# Interface edits in a minibinder against a peptidyl-prolyl isomerase

The binder covered a patch of strands and surrounding loops on its target, a peptidyl-prolyl cis-trans isomerase from Actinomycetes. The strands presented methionine and phenylalanine beside polar side chains, while the loops offered many small residues with backbone groups available for hydrogen bonding. All structures and binding effects described here were computed rather than measured, and they may be mistaken.

Target sequence: MATSGTVTFTLAMTGGDVTITGDRAKTPCTLNSFESLAEQKYFDGTKCHRLADSGMFMVQCGDPTGTGRGGPGYQFADELTGTETYPAGTVAMANSGPDTNGSQFFIVYGDTSLAPNYTVFGTVDAASLKVIEKMASEGHDDSWGDGTGKPKNAFEIKSVSSPRP

Starting minibinder, 69 residues: MEVKEAYVEFKGKLYKAKYTVFPKEDKKIYNFWVYDEDGEYLFMFAATVYNDGRIVIETGNKDIEIIFN

Modelled complex:
């Protein structure tokens, strides 16, 4: 498992490319898992299934079932410093409590107040944020019942690539 | 960060929840994970509790009530 260096993932999505940049020294296990799932084409054909556009501003992706409960059949520990913040451009792992990381992740596109319980494994650039904002711009259908729902303009991840350094 | 337990009423039904608290200078940020009767994860939400006692559910969901033990 690589533990140093920068890694970049390009998600080819319905509305354009989203490029995630991570630092292996900060979250080596998380980035190793994401890279492995990308190599297996785990994310190919998945849609982002949850949007928060009021109070919290993020889109959640990475569940092939689209139900919010899907994962890759394994879980791994959080990689947290206890000081994490979630400004626009942050990419973090979703979870169902401590040390329950699977495949689901979220991209923050506006000011979001969360306690530092979600492993931050990357950032996206301004061009990528415009793609995420396009997905978010039509809102959601309230389908999850918790103030969030499926994006009305949900993007599919068509493929994930990682150029060699 | 210490994981604590509470109950959350959601759409008239009571659920077990786990939460953490992250203090800020003028407020506290709570993350909640909500589980069904079988212990399966249902959803999460964040809440901010201000020093004056106001509680804001960050997604604005009106069907959530937090019941601290």
């Amino acid at each position: 498992m690589a533990t140093s260096g920068t890694v970049t993932f390009t998600l080819a999505m319905t509305g354009g490319d989203v490029t995630i940049t991570g630092d292996r020294a900060k979250t080596p296990c998380t980035l190793n898992s994401f890279e492995s799932l990308a190599e297996q084409k785990y994310f190919d054909g998945t849609k982002c299934h949850r949007l928060a556009d009021s109070g919290m501003f993020m889109v959640q992706c990475g569940d092939p079932t689209g139900t919010g409960r899907g994962g890759p059949g394994y879980q791994f520990a959080d990689e947290l410093t206890g000081t994490e913040t979630y400004p626009a451009g942050t990419v973090a792992m979703a979870n169902s409590g401590p040390d329950t990381n699977g495949s689901q992740f979220f991209i923050v596109y506006g000011d979001t107040s969360l306690a530092p319980n979600y492993t931050v494994f990357g950032t996206v650039d301004a061009a990528s944020l415009k793609v995420i904002e396009k997905m978010a711009s039509e809102g959601h259908d309230d389908s999850w019942g918790d103030g969030t729902g499926k994006p009305k303009n949900a993007f599919e991840i068509k493929s994930v690539s990682s150029p060699r350094p | 960060m210490e994981v604590k337990e509470a109950y959350v009423e959601f759409k008239g039904k009571l659920y077990k929840a786990k939460y953490t608290v992250f203090p800020k200078e003028d407020k506290k940020i709570y993350n909640f994970w909500v589980y069904d009767e079988d212990g399966e994860y249902l959803f999460m939400f964040a809440a901010t509790v201000y020093n004056d006692g106001r509680i804001v559910i960050e997604t604005g969901n009106k069907d959530i009530e937090i019941i601290f033990n």

In the starting model, binder Thr20, Phe22, Ile29 and Asn31 lay along target loop residues 114–117, and binder Met44 rested against target Tyr118. Binder Trp33, Tyr35 and Tyr41 met the loop around target Ser96, while binder Phe10, Phe43, Thr59 and Asn61 met target residues 145–147. Each candidate was made from, and compared with, the best binder so far, called the parent sequence.

## N31E, M44S, E58P and N61Y

With N31E, M44S, E58P and N61Y, the binder was predicted to bind far less avidly. All four original residues had touched the target, with binder Asn31 hydrogen bonding to target Asn117 and the Ala115 backbone. The candidate could not be placed reliably, so its contacts were unknown and no single edit could be blamed.

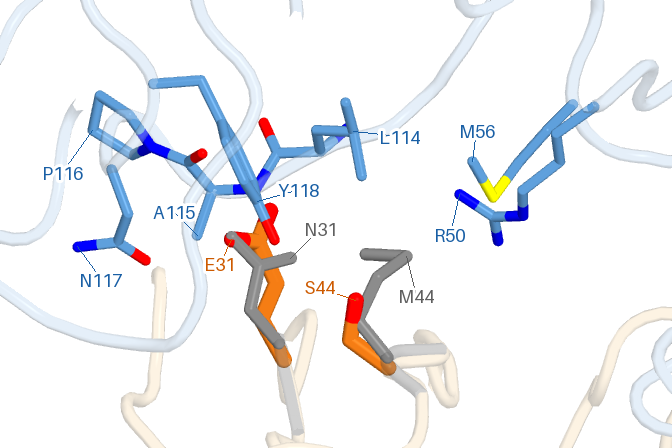
N31E and M44S laid onto the parent's pose near target Ala115, Asn117 and Tyr118, with old side chains gray, new ones orange and target residues blue. Only one of the repeated predictions is pictured each time, with dashes for its possible hydrogen bonds; the text goes by what most predictions agree on, which may be fewer bonds.

## F10H, K11R, F43Y and M44F

Per the model, F10H, K11R, F43Y and M44F together probably lowered affinity. Binder Phe44 reached beyond target Tyr118 to Met58 and Phe106, and binder His10 added a hydrogen bond to the target Gly145 backbone. The other two positions kept their contacts. These gains did not explain the decline.

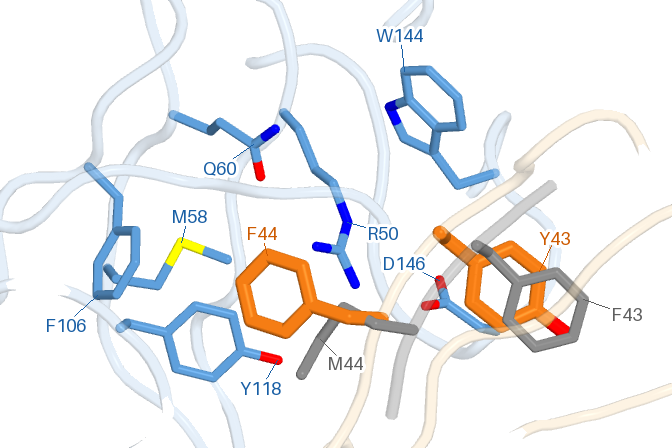
M44F and F43Y with target Met58, Phe106, Tyr118 and Asp146.

## F22R, I29F, Y41R and L42R

Predicted binding after F22R, I29F, Y41R and L42R was much weaker. Binder Phe22 and Ile29 had covered the nonpolar target stretch from Leu114 to Pro116, and binder Tyr41 had leaned on target Ser96. No dependable binding mode emerged. Three new arginines may have been poor substitutes for largely hydrophobic side chains.

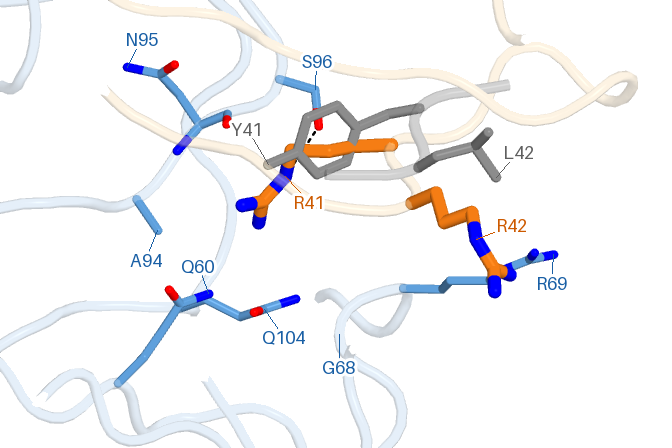
Y41R and L42R with target Arg69, Asn95 and Ser96.

## N31E, F43H, M44S and V56S

Modelled binding after N31E, F43H, M44S and V56S was far worse than that of the parent sequence. Binder Val56 had made no lasting contact, but the other positions had engaged target Ala115, Asn117, Tyr118 and Asp146. The new complex was too uncertain to show which interactions survived.

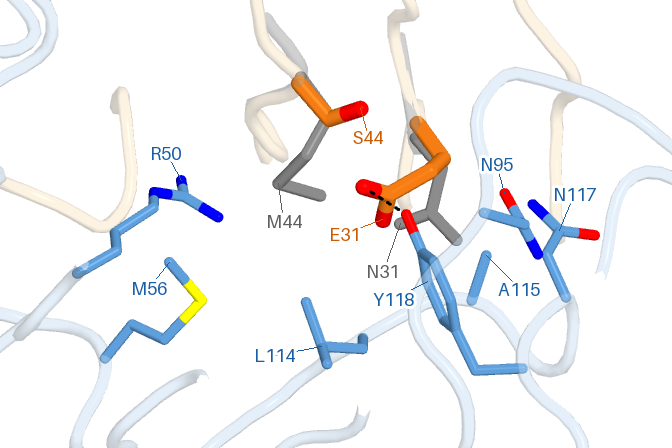
N31E and M44S with target Leu114, Ala115, Asn117 and Tyr118.

## N31Q

With N31Q alone, the binder was expected to bind far less avidly. Glutamine kept the amide with which binder Asn31 had bonded to target Ala115 and Asn117, yet the model found no convincing placement. The extra methylene probably carried the amide past its partners, a problem that the equally long glutamate may have shared.

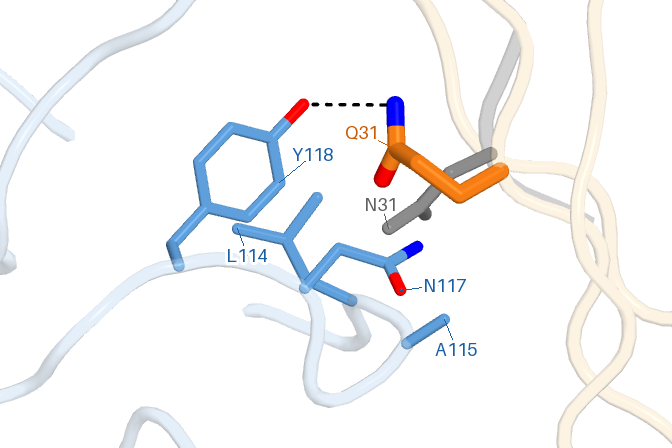
N31Q with target Leu114, Ala115, Asn117 and Tyr118.

## E25K, V49I, E58A and D63N

Per the model, E25K, V49I, E58A and D63N probably boosted affinity, and all four entered the parent sequence. Binder Glu58 had packed against target Met56, whereas alanine only grazed target residues 54–56. Binder Asn63 brushed target Gly145, and the other two positions made no sustained contact. Removing three acidic side chains may have improved the electrostatics, but the contacts gave no clear explanation.

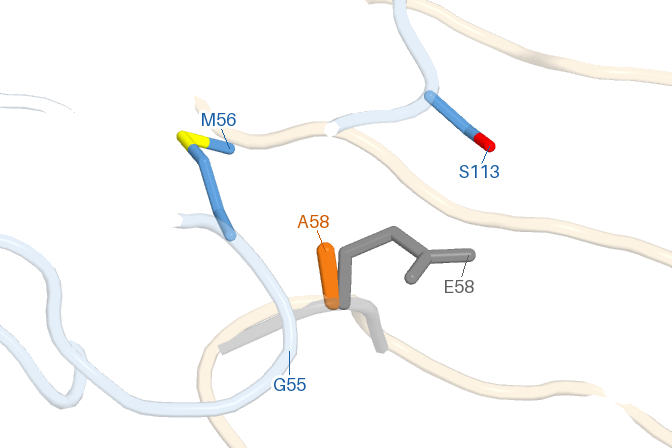
E58A with target Gly55, Met56 and Ser113.

## L42R and M44I

Computed binding after L42R and M44I was much weaker. Binder Ile44 still touched target Tyr118, and binder Arg42, like the leucine, only skimmed target Arg69, which gained a salt bridge to binder Asp36. The contacts did not account for the loss, although neighbouring positive charges or isoleucine's branched shape could have contributed.

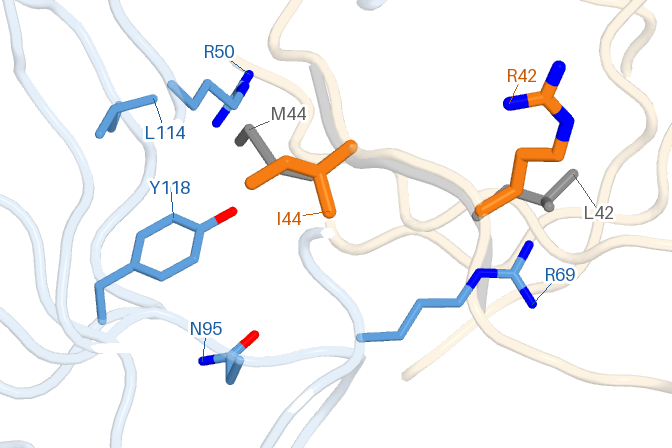
M44I and L42R with target Arg50, Arg69 and Tyr118.

## K27H and M44W

Predicted binding after K27H and M44W was better than that of the parent sequence, and both edits were kept. Where methionine had packed only against target Tyr118, binder Trp44 also reached target Met56, Met58, Phe106 and Leu114. It hydrogen bonded to target Gln60 and, through its backbone, to target Arg50. The large indole appeared to fill a hydrophobic pocket with a polar edge. Binder position 27 stayed off the interface, making M44W the likelier cause, though it was not tested alone.

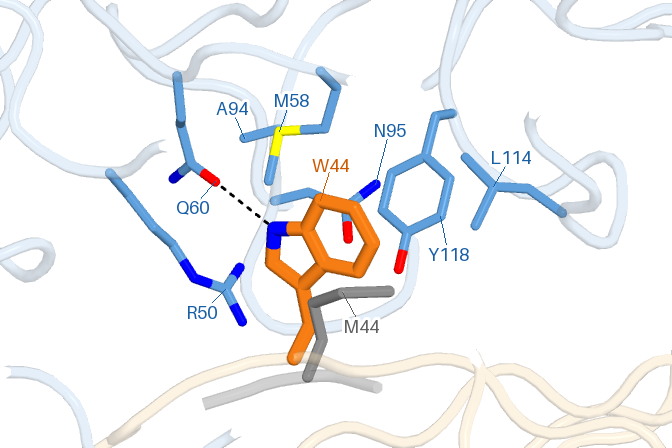
M44W with target Arg50, Met58, Gln60, Leu114 and Tyr118.

## Y41A and A58K

With Y41A and A58K, the binder was predicted to hold the target far less tightly. Binder Ala41 scarcely reached target Ser96, on which the tyrosine had rested, and binder Phe43 lost contact with target Asp146. Binder Lys58 kept the packing against target Met56 and added a hydrogen bond between their backbones. The missing ring, the added charge or both may have been responsible.

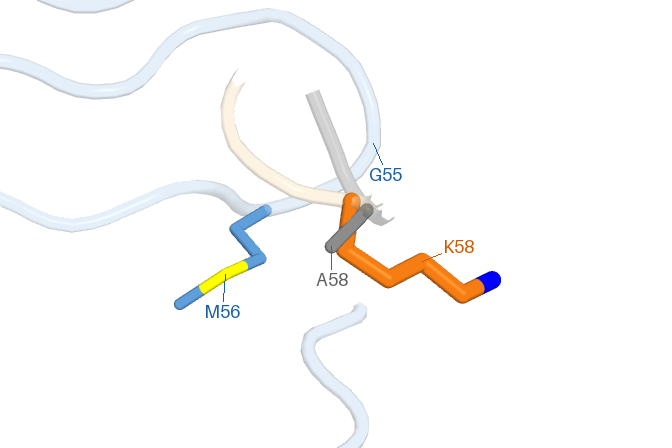
A58K with target Gly55 and Met56.

## T48I

Per the model, T48I probably left affinity about unchanged, and it was not retained. Binder Thr48 had made no persistent contact, and isoleucine only brushed target Ser113, presumably burying too little surface to matter.

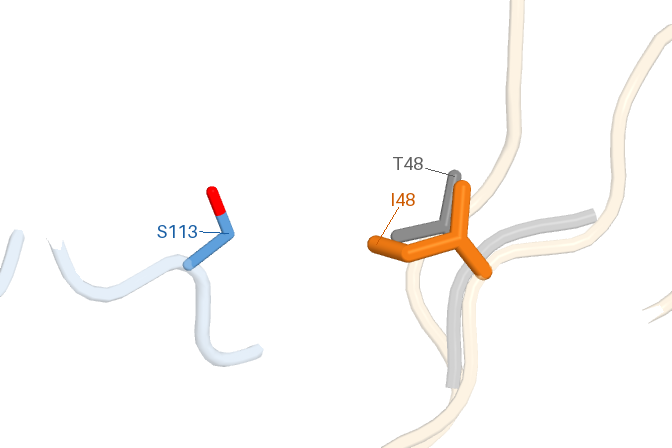
T48I with target Ser113.

## N31D, W44M, V56T and N61Q

Modelled binding after N31D, W44M, V56T and N61Q was weaker. Binder Asp31 and Gln61 preserved the hydrogen bonds of the asparagines they replaced, and binder Thr56 remained outside the interface. Binder Met44, however, lost the bond to target Gln60 and packed only against target Tyr118. The vacated pocket was the most plausible cause.

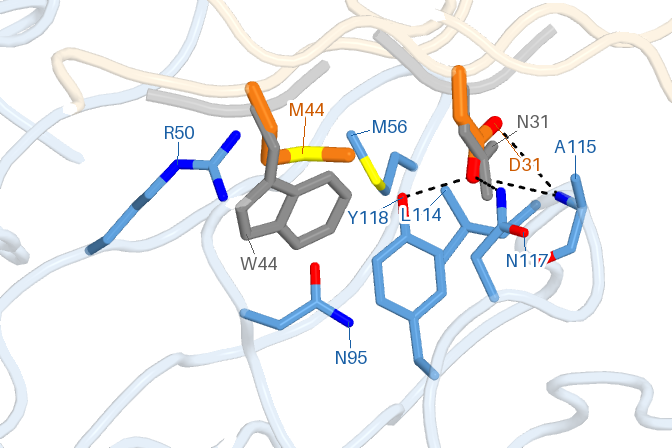
W44M and N31D with target Arg50, Met56, Asn117 and Tyr118.

## N31D and Y41F

Computed binding after N31D and Y41F was on par with that of the parent sequence, which stayed in place. Binder Asp31 kept the hydrogen bonds to target Ala115 and Asn117 and added one to target Tyr118. Aspartate matches asparagine in length, which suggested that reach mattered more than charge here. Binder Phe41 still lay against target Ser96, so the tyrosine hydroxyl seemed dispensable.

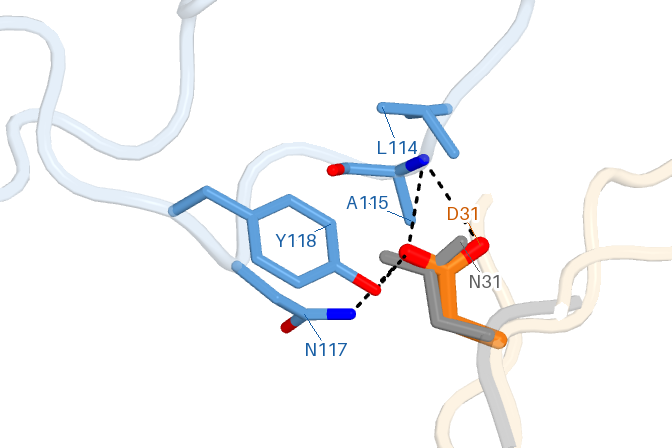
N31D with target Ala115, Asn117 and Tyr118.

## N61S

With N61S, the binder was predicted to bind more avidly, and the edit was carried forward. Binder Asn61 had bonded to the target Gly145 backbone and touched target Asp146 and Gly147, whereas serine kept only the Asp146 contact. Lost contacts did not explain a gain, but the smaller residue may have let the binder loop settle with less strain.

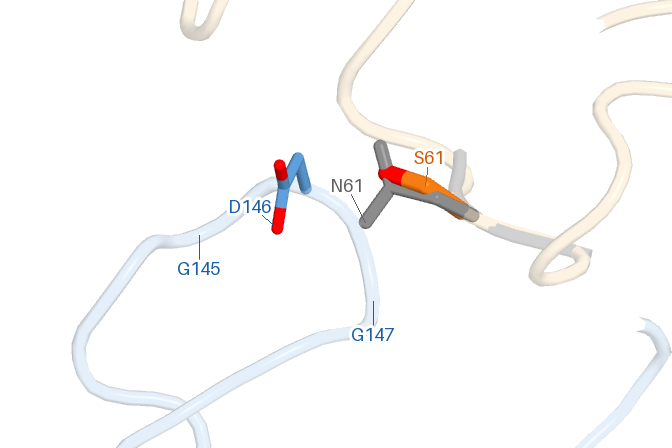
N61S with target Gly145, Asp146 and Gly147.

## M1L and F43L

Per the model, M1L and F43L probably made little difference to affinity, and neither was adopted. Binder Leu1 maintained the contact with target Pro116, as did binder Leu43 with target Asp146. Both sites appeared to accept another nonpolar side chain.

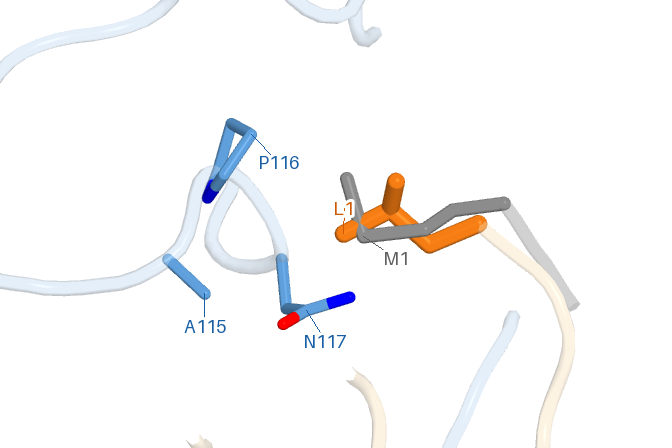
M1L with target Ala115, Pro116 and Asn117.

## N31D, W44M, T48I and S61N

Predicted binding after N31D, W44M, T48I and S61N was much weaker. Binder Met44 again gave up most of the pocket contacts, while binder Asn61 regained its bond to target Gly145. Because N31D and T48I had appeared in neutral candidates, the loss probably came from reversing both M44W and N61S.

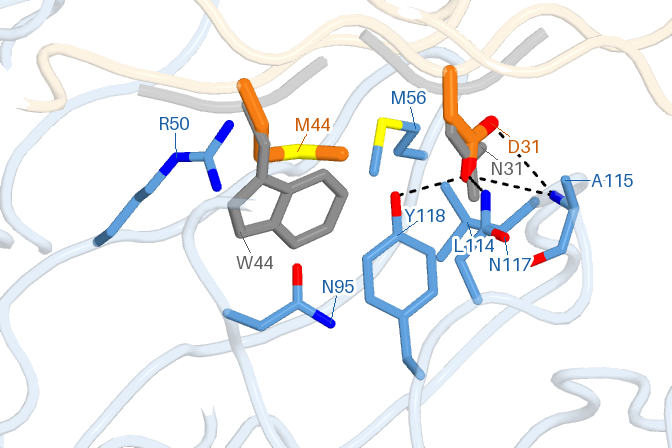
W44M and N31D with target Met56, Leu114, Asn117 and Tyr118.

## N31I and W33T

Modelled binding after N31I and W33T was far worse than that of the parent sequence. Binder Trp33 had hydrogen bonded to target Asn95 and lain across target Ser96, Gly97 and Asn117. No trustworthy complex was obtained. Threonine was probably too small to cover that surface, and isoleucine lacked the side-chain hydrogen bonding of binder Asn31.

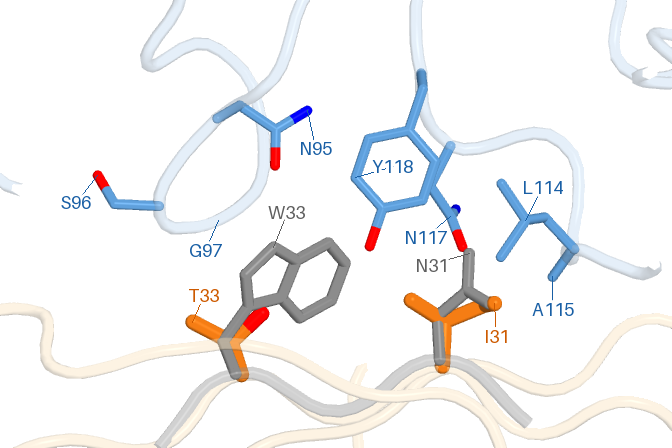
N31I and W33T laid onto the parent's pose near target Asn95, Ser96, Ala115 and Asn117.

## W33F

With W33F, the binder was expected to bind far less avidly. Binder Phe33 still packed along target residues 95–97, but it lost the hydrogen bond to target Asn95 and touched target Tyr118 instead of Asn117. An aromatic ring alone seemed insufficient, pointing to a need for the indole's NH, its larger face or both.

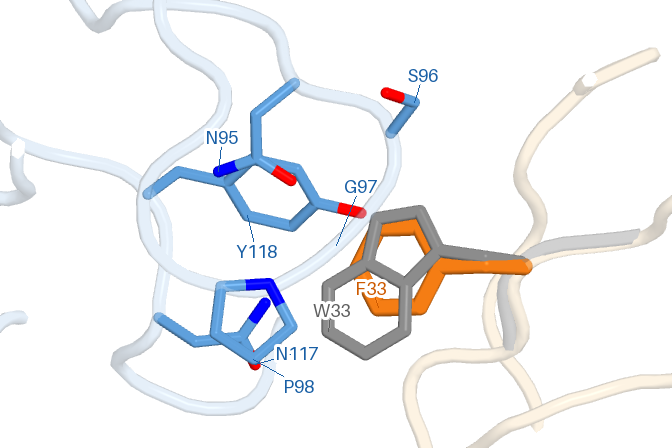
W33F with target Asn95, Ser96, Gly97, Asn117 and Tyr118.

## The final design

The best design was the N61S candidate, which carried E25K, K27H, M44W, V49I, E58A, N61S and D63N. Its predicted binding was far better than that of the starting design, and its interface was modelled with confidence.

Final sequence: MEVKEAYVEFKGKLYKAKYTVFPKKDHKIYNFWVYDEDGEYLFWFAATIYNDGRIVIATGSKNIEIIFN

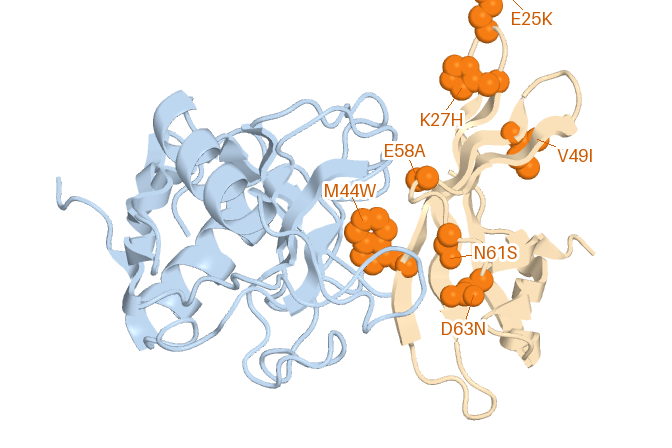
The final complex, with the target pale blue, the binder pale orange and side chains that differ from the start as orange spheres.

## What this target wants from a binder

The predictions favored an interface built on three binder positions. At 44, they favored tryptophan, which filled the pocket lined by target Met56, Met58, Phe106, Leu114 and Tyr118 and bonded to Gln60. At 33, they favored another tryptophan, bonded to target Asn95. At 31, they favored a short polar side chain, asparagine or aspartate, directed at target Ala115 and Asn117.

Around this core, the favored binders had an aromatic ring at 41, serine at 61 and, on evidence from combined edits only, alanine at 58. Leucine was tolerated at 1 and 43, as was isoleucine at 48. The predictions argued against lengthening residue 31 or shrinking either tryptophan. Less certainly, since those edits never came alone, they also argued against arginine at 22, 41 or 42 and lysine at 58.